Mutating a minibinder against pectinesterase

The target is a pectinesterase from Bacteroidota.

Target sequence: MRKLLFVLGCLITLQVKAQIASSPTELTVGTDGYSNYRTIQEAVNAVRDLSQKQVIIHIKKGIYHEKLVIPSWKTHISLIGDDAANTIITNNDYSGKAYPGGKDAFGKDKFSTYTSYTVFVQGNDFVAKNLTIENTAGRVGQAVALHVEGDRCVIRYCRLLGNQDTL

Starting binder: RYIEAEGELILRIDIDDAEEALAAMIQTILNMLGLNYPVPPDVEFKLDEDGDDYIDVESDGYVYRFTVLDFKKLAPGLYALSFKLKRIN

Backbone model:
């Protein structure tokens, strides 16, 4: 048993050193126990800031209940789903909904159309393929699926589901 | 700014008139893509070589071609729009 733990410790050390020496260009997201991360946001956060390499985040089939933010310092990120129908990023914020915990960073106590997004992208060189991005808020207010501000962005083979309430 | 997109928008919107709903759905997609262009409710489409309706929208000195690939009312107040958007200059 002690020899197995020592060998495992050496393998972990070598893996960490290799990743520090060369940042990865591929990451996996899934709940199957073999993926690098369980959430898409964790994978995005793991990409080096100001990456000049395109980093592919492979997202396995499943439903990901996340409010995803790709800020301006997370660049060259590709989100690639297994297939559009079964790789789903979902959230249910809507204009007029109270913020959990009372207020946002600007002192606002409710979501607006601009903050109701499921996915918000400020980073440049963003790619999304083979995904469903949905807001499942019903007839309760404006409910935005996606907002992209980055330059050189490509959205392909994606389904976008939202709600535009006149109230 | 360069952006391109191809996909499907499924939108719940309380509009009965199909032409008005289509204009609102185009506006929704442009807003999602960060393109500042006010879509008129009576959109004047052109036809491309494949017979698909398109409009050319200008934002920040660039021209983007928005192509309607398919458009359907799925239920009262629920529409699906298949689209392509590409910068042409």
């Amino acid at each position: 048993m002690r020899k197995l733990l020592f060998v495992l410790g050496c393998l972990i050390t070598l893996q960490v050193k290799a990743q520090i020496a060369s940042s990865p260009t591929e990451l996996t997201v899934g709940t199957d126990g073999y993926s690098n991360y369980r959430t898409i946001q964790e994978a995005v956060n793991a990409v080096r800031d100001l990456s000049q390499k395109q980093v592919i985040i492979h997202i396995k089939k499943g439903i990901y209940h996340e409010k995803l933010v790709i800020p301006s310092w997370k660049t060259h990120i590709s989100l690639i789903g297994d297939d559009a129908a079964n790789t789903i990023i979902t959230n249910n914020d809507y204009s007029g909904k109270a913020y959990p915990g009372g207020k946002d960073a600007f002192g606002k106590d409710k979501f607006s159309t601009y903050t109701s997004y499921t996915v918000f992208v400020q980073g440049n060189d963003f790619v999304a393929k083979n995904l469903t991005i949905e807001n499942t808020a019903g007839r309760v207010g404006q409910a935005v699926a996606l907002h992209v501000e980055g330059d050189r962005c490509v959205i392909r083979y994606c389904r976008l589901l939202g709600n535009q309430d006149t109230l | 700014r360069y952006i391109e997109a191809e996909g499907e928008l499924i939108l719940r919107i309380d509009i009965d008139d199909a032409e008005e709903a289509l204009a609102a759905m185009i506006q929704t997609i442009l807003n999602m893509l960060g393109l500042n262009y006010p879509v008129p409710p009576d959109v004047e489409f052109k036809l491309d070589e494949d017979g698909d309706d398109y409009i050319d929208v200008e934002s920040d000195g660039y021209v983007y071609r928005f192509t309607v690939l398919d458009f359907k009312k799925l239920a009262p107040g629920l529409y699906a729009l298949s689209f392509k958007l590409k910068r042409i200059n």

All structures and outcomes here are computed, so each verdict reflects a predicted interface score and not a measured affinity.

1. Binder Ile3 packs against target Val148 and Cys153, while binder Glu6 pairs its backbone with target Ile155 and Tyr157. What do the mutations I3T and E6R do? Prediction: The mutant is far inferior by the score, and cannot be placed reliably on the target. Threonine offers less nonpolar surface and Arg6 might repel target Arg156, but neither explanation can be checked without a dependable structure.

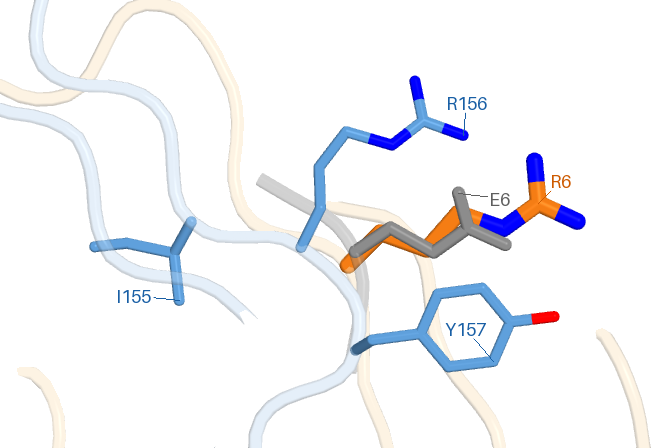
E6R with target Ile155, Arg156 and Tyr157, showing the old side chain in gray, the new in orange and target residues in blue. These views use one predicted model apiece and draw its polar contacts as dashes; the description keeps to bonds found in a majority of the models.

2. Binder Leu11 rests on target residues 162 to 164, Met32 touches target Leu146 and backbone-bonds to Val148, and the binder's Pro76 has no lasting contact. How do L11N, M32N and P76D fare? Prediction: The set is neutral, and the starting design remains the running best. Asn11 hydrogen-bonds to the backbone of target Asn163 and Gln164, perhaps offsetting lost packing, and Asn32 keeps both of methionine's contacts.

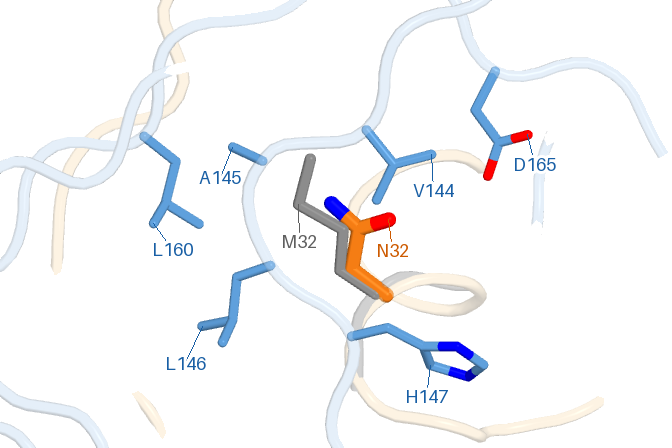
M32N with target residues including Val144, Leu146, His147 and Leu160.

3. Leu9 on the binder's first strand lies against target Leu160, and Leu33 on its first helix only grazes target Val148 and Ile155. What follows from L9Y and L33M? Prediction: The pair is beneficial and becomes the running best. Tyr9 stays on target Leu160, Met33 settles against Ile155, and the binder's Met32 now reaches Leu160 too. Fuller coverage of this nonpolar patch may help, though neither mutation can be credited alone.

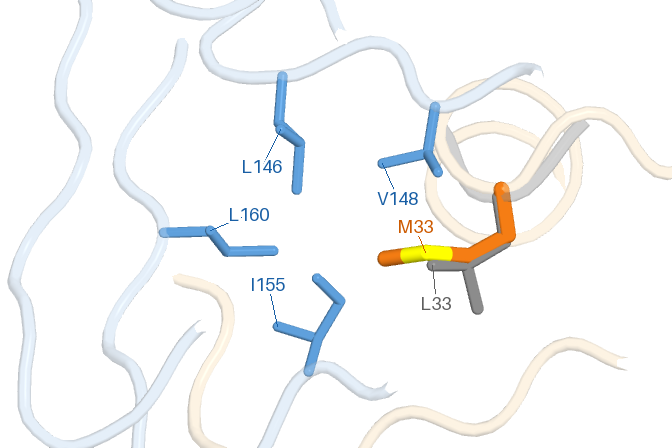
L33M with target Leu146, Val148, Ile155 and Leu160.

4. In the running best, binder Glu4 pairs with the target's strand, touches Val154 and forms a salt bridge to Arg156. Binder Arg12 backbone-bonds to target Gly162 and Gln164, close to the like charge of Arg139. What is the effect of E4K with R12L? Prediction: It is strongly negative. Both positions keep their backbone bonds, and Leu12 packs against target Arg139. Lys4, however, leaves target Val154 and puts a positive charge beside Arg156, a plausible cause of the decline.

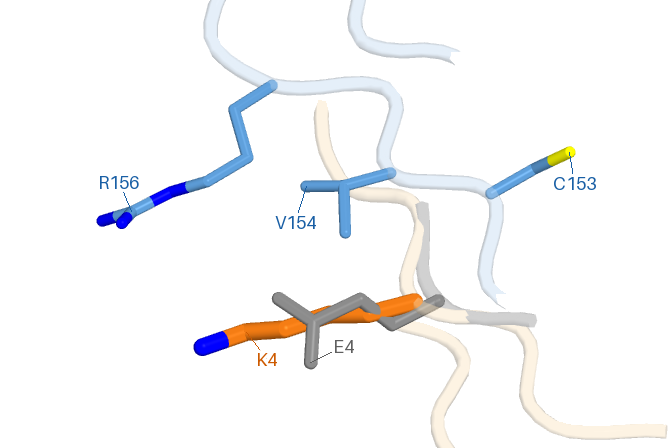
E4K with target Cys153, Val154 and Arg156.

5. Binder Arg12 still pairs with target Gly162 and Gln164. How does R12P alone compare? Prediction: The mutation is deleterious. Those backbone bonds disappear, and binder Ile13 comes away from target Gln164. Proline has no amide hydrogen to donate and fits strands poorly, which probably loosens this end of the pairing.

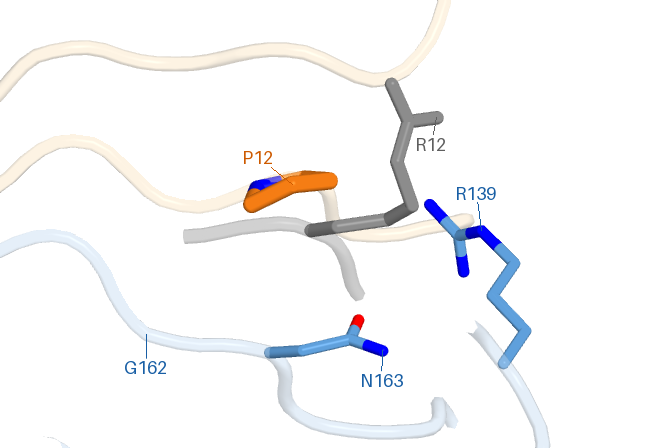
R12P with target Arg139, Gly162 and Asn163.

6. Binder Gly7, midway along the first strand, makes only glancing contact with target Cys158. What does G7S do? Prediction: The mutant is superior by the score and takes over as the running best. Ser7 packs against target Cys158 and hydrogen-bonds to the backbone of Ile155 and Cys158. Its small hydroxyl side chain seems to supply bonds that glycine cannot, and serine may also steady the strand.

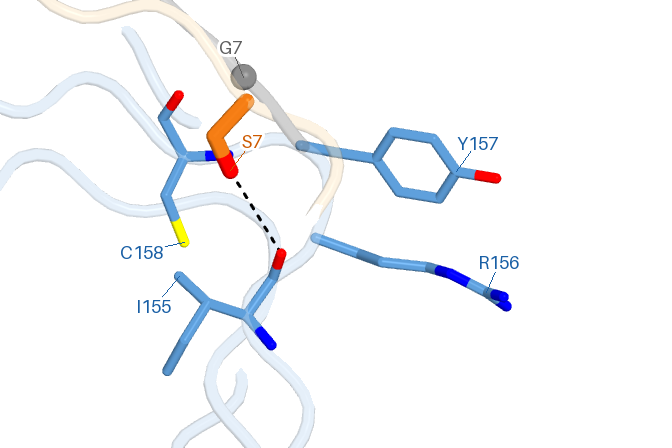
G7S with target Ile155, Arg156, Tyr157 and Cys158.

7. Binder Glu8 pairs with target Cys158 and Leu160, Ile13 leans on target Gln164, and Asp14 skims target Gln164 and Thr166. What comes of E8K, I13L and D14S? Prediction: Together they are neutral and are not kept. Lys8 retains the backbone pairing, Leu13 retains the packing, and Ser14 remains peripheral. The tolerated charge reversal suggests that position 8 contributes mainly through its backbone.

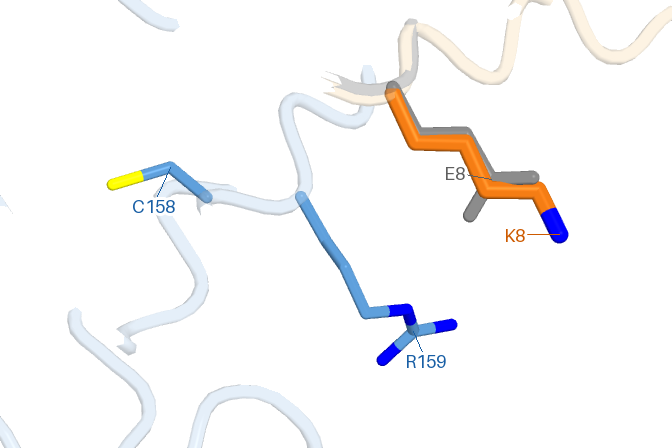
E8K with target Cys158 and Arg159.

8. Ala24, in the binder's first helix, has no consistent contact with the target. Does A24S change anything? Prediction: The score is essentially unchanged, and alanine stays. Ser24 finds no regular partner either, so its hydroxyl presumably adds nothing to the interface.

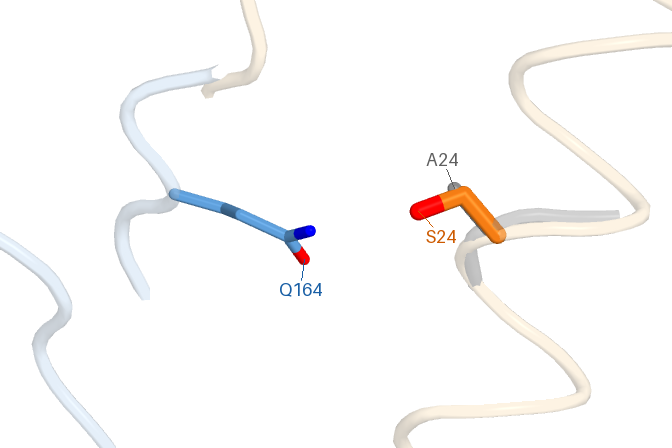
A24S with target Gln164.

9. Binder Met33 packs against target Ile155. What happens when M33L restores the starting residue? Prediction: The reversal is neutral, and the running best keeps methionine. Leu33 again only brushes target Val148 and Ile155. Methionine's extra contact therefore seems to count for little, at least with Ser7 present.

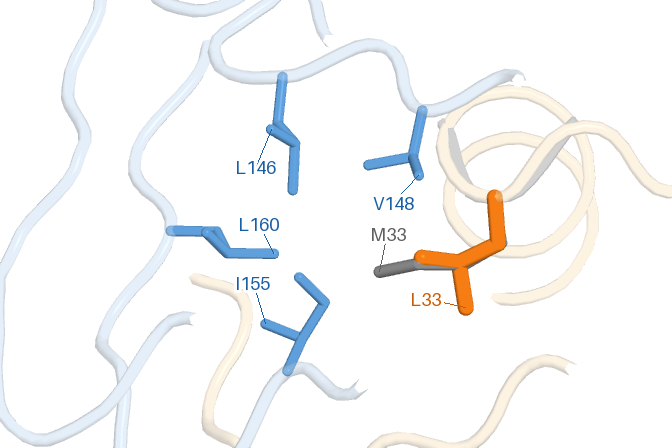
M33L with target Leu146, Val148, Ile155 and Leu160.

10. Binder Glu4 holds its salt bridge to target Arg156, Ala5 sits against target Ile155, and Asn31 hydrogen-bonds with target His147. How do E4I, A5E and N31V perform? Prediction: They are strongly deleterious. Binder Ile3 takes over the backbone bonds of position 4, while Glu5 takes those of position 6 and the salt bridge. Binder Arg1 and Tyr2 lose contacts, and Val31 touches target Tyr114 instead of His147. The strand appears to slip by one residue, perhaps because its pattern of nonpolar and acidic side chains has moved.

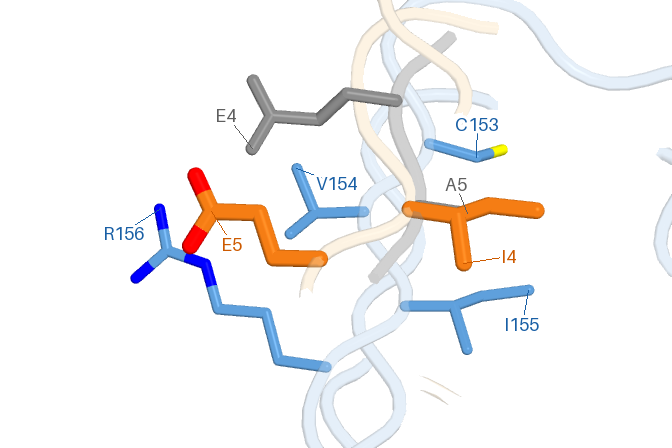
E4I and A5E with target Cys153, Val154, Ile155 and Arg156.

11. Binder Tyr9 rests on target Leu160, and Gly77 has no regular partner. Binder Met32 packs against target Val144, Leu146 and Leu160 and backbone-bonds to Val148. What results from Y9L, M32Q and G77L? Prediction: The effect is positive, making this mutant the running best. Gln32 keeps its contacts with target Leu146 and Val148 and adds a hydrogen bond to the Leu146 backbone. Leu9 stays on target Leu160, Leu77 grazes Arg139, and binder Ser7 gains a bond to the Tyr157 backbone. The added hydrogen bonds may explain the gain, but no mutation is isolated.

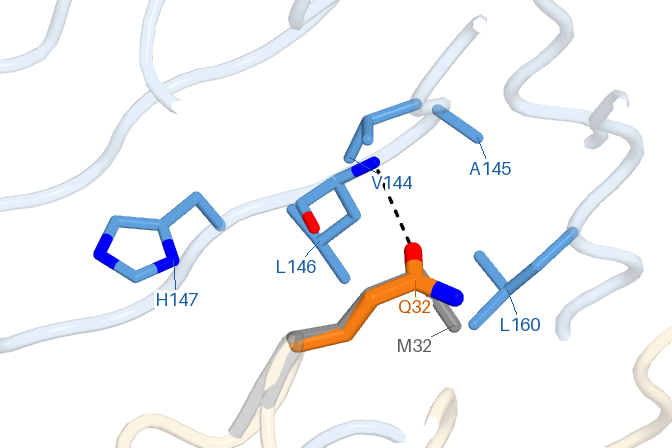
M32Q with target Val144, Ala145, Leu146, His147 and Leu160.

12. Binder Glu4 is salt-bridged to target Arg156, and Ser7 now bonds to the backbone of target Ile155, Tyr157 and Cys158. What about E4R with S7R? Prediction: By the score this mutant is far inferior, and no trustworthy complex emerges. Arg4 could repel target Arg156, and Arg7 may be too bulky for the space that serine occupies.

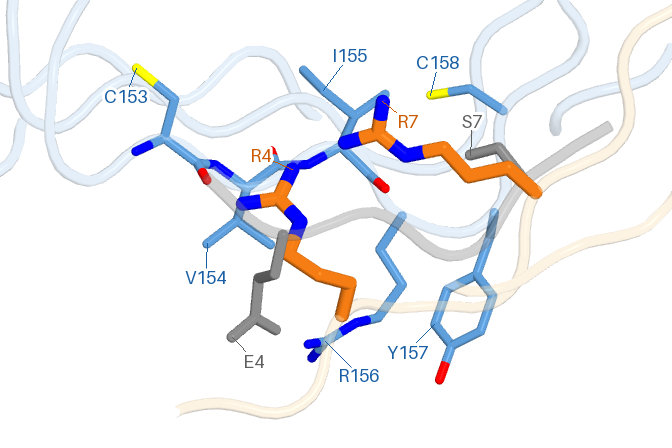
S7R and E4R laid onto the earlier design's pose, with target residues Cys153 through Cys158.

13. Binder Ile3 contacts target Cys153, and Ala5 contacts target Ile155. How do I3M and A5W compare? Prediction: The pair is deleterious. Trp5 spreads over target Leu146, Ile155 and Leu160, but Met3 scarcely reaches Cys153, and binder Tyr2 and Ser7 lose hydrogen bonds. The large ring may wedge the strands apart, at a cost that its extra packing does not repay.

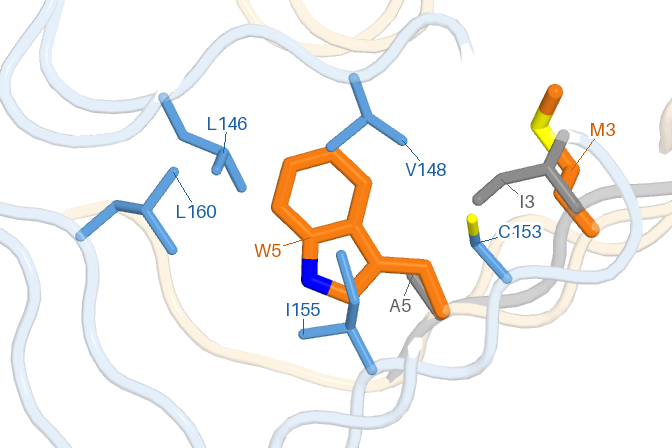
A5W and I3M with target Leu146, Val148, Cys153, Ile155 and Leu160.

14. Binder Arg1 hydrogen-bonds to the backbone of target Val148, Glu149 and Gly150 and packs against Glu149 and Asp151. Binder Gln32 bonds to target Leu146 and Val148. What do R1I and Q32H do? Prediction: Their effect is strongly negative. Neither new residue holds a contact, the binder shifts, and its Asp14 and Ile15 leave target Thr166. Two anchors seem to be lost at once, so their separate importance is unclear.

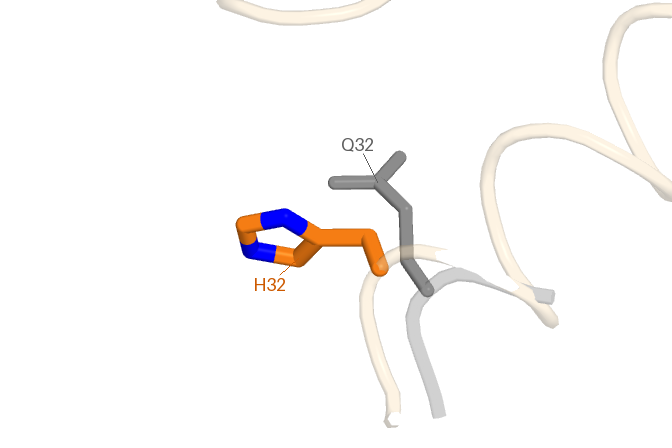
Q32H with the old binder laid onto the new pose, where no target residue is close enough to be drawn.

15. Binder Glu4 touches target Val154 and Arg156, Asp14 forms a salt bridge to target Arg139 and bonds with Thr166, and Thr28 hydrogen-bonds to target Gln164. How do E4D, D14T and T28R fare? Prediction: The mutant is inferior by the score. Asp4 keeps its salt bridge but leaves target Val154, Thr14 loses both of aspartate's bonds, and Arg28 bonds to target Gln142, Ala143 and Asn163 instead. Binder Arg1, Ala5 and Ser7 also lose contacts, suggesting that charge at position 4 is not enough to preserve the fit.

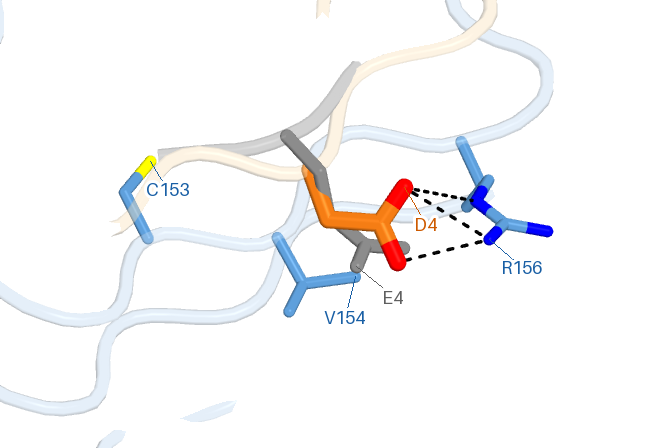
E4D with target Cys153, Val154 and Arg156.

16. Binder Arg1 grips the target's loop around Glu149, and Glu6 pairs with target Ile155 and Tyr157. What is the effect of R1A with E6Q? Prediction: The combination is strongly deleterious. Gln6 preserves the pairing and adds a hydrogen bond to target Arg156, whereas Ala1 keeps only a contact with Asp151. The loss of arginine's hydrogen bonds is the likelier cause, though removing a negative charge near target Arg156 may contribute.

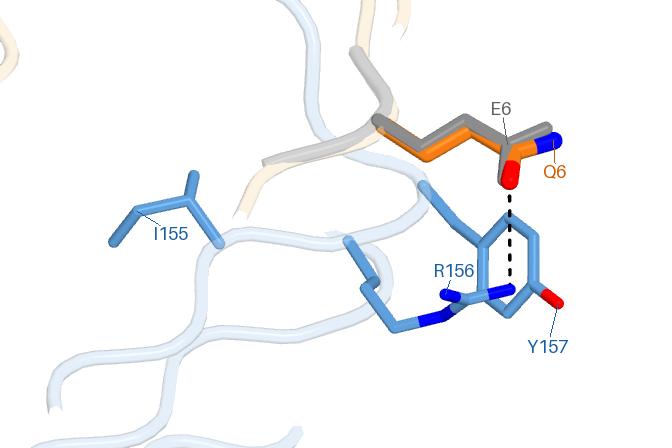
E6Q with target Ile155, Arg156 and Tyr157.

The overall best is mutant 11, which differs from the start by G7S, M32Q, L33M and G77L. It is far superior to the start by the score, and its interface is predicted with confidence.

Final binder: RYIEAESELILRIDIDDAEEALAAMIQTILNQMGLNYPVPPDVEFKLDEDGDDYIDVESDGYVYRFTVLDFKKLAPLLYALSFKLKRIN

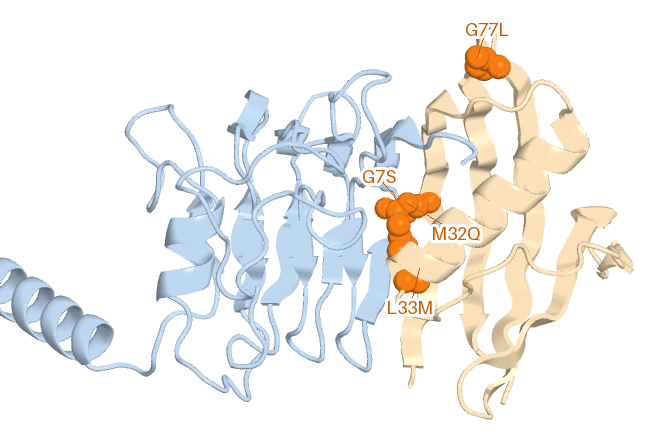
The final complex, with the target pale blue, the binder pale orange and the side chains that differ from the start as orange spheres.

The predictions favor a binder strand that pairs with target residues 152 to 164 through the backbones of positions 2, 4, 6, 8, 10 and 12. Along it, they favor arginine at 1 for the target's acidic loop, glutamate at 4 facing target Arg156, and serine at 7 to bond with the target backbone. Nonpolar contacts come from binder Ile3, a small Ala5, and leucine or tyrosine at 9, against target Cys153, Ile155 and Leu160 respectively. The helix adds hydrogen bonds from Thr28, Asn31 and Gln32, with either methionine or leucine at 33. Binder positions 8, 11, 13 and 24 tolerate the substitutions tried.

The predictions disfavor proline at 12, positive charge at 4 or 6, bulky residues at 5 or 7, loss of Arg1, and side-chain patterns that shift the strand's register. Only the effects of Ser7 and Pro12 among these gains and losses come from single mutations, and the rest are inferred from combinations.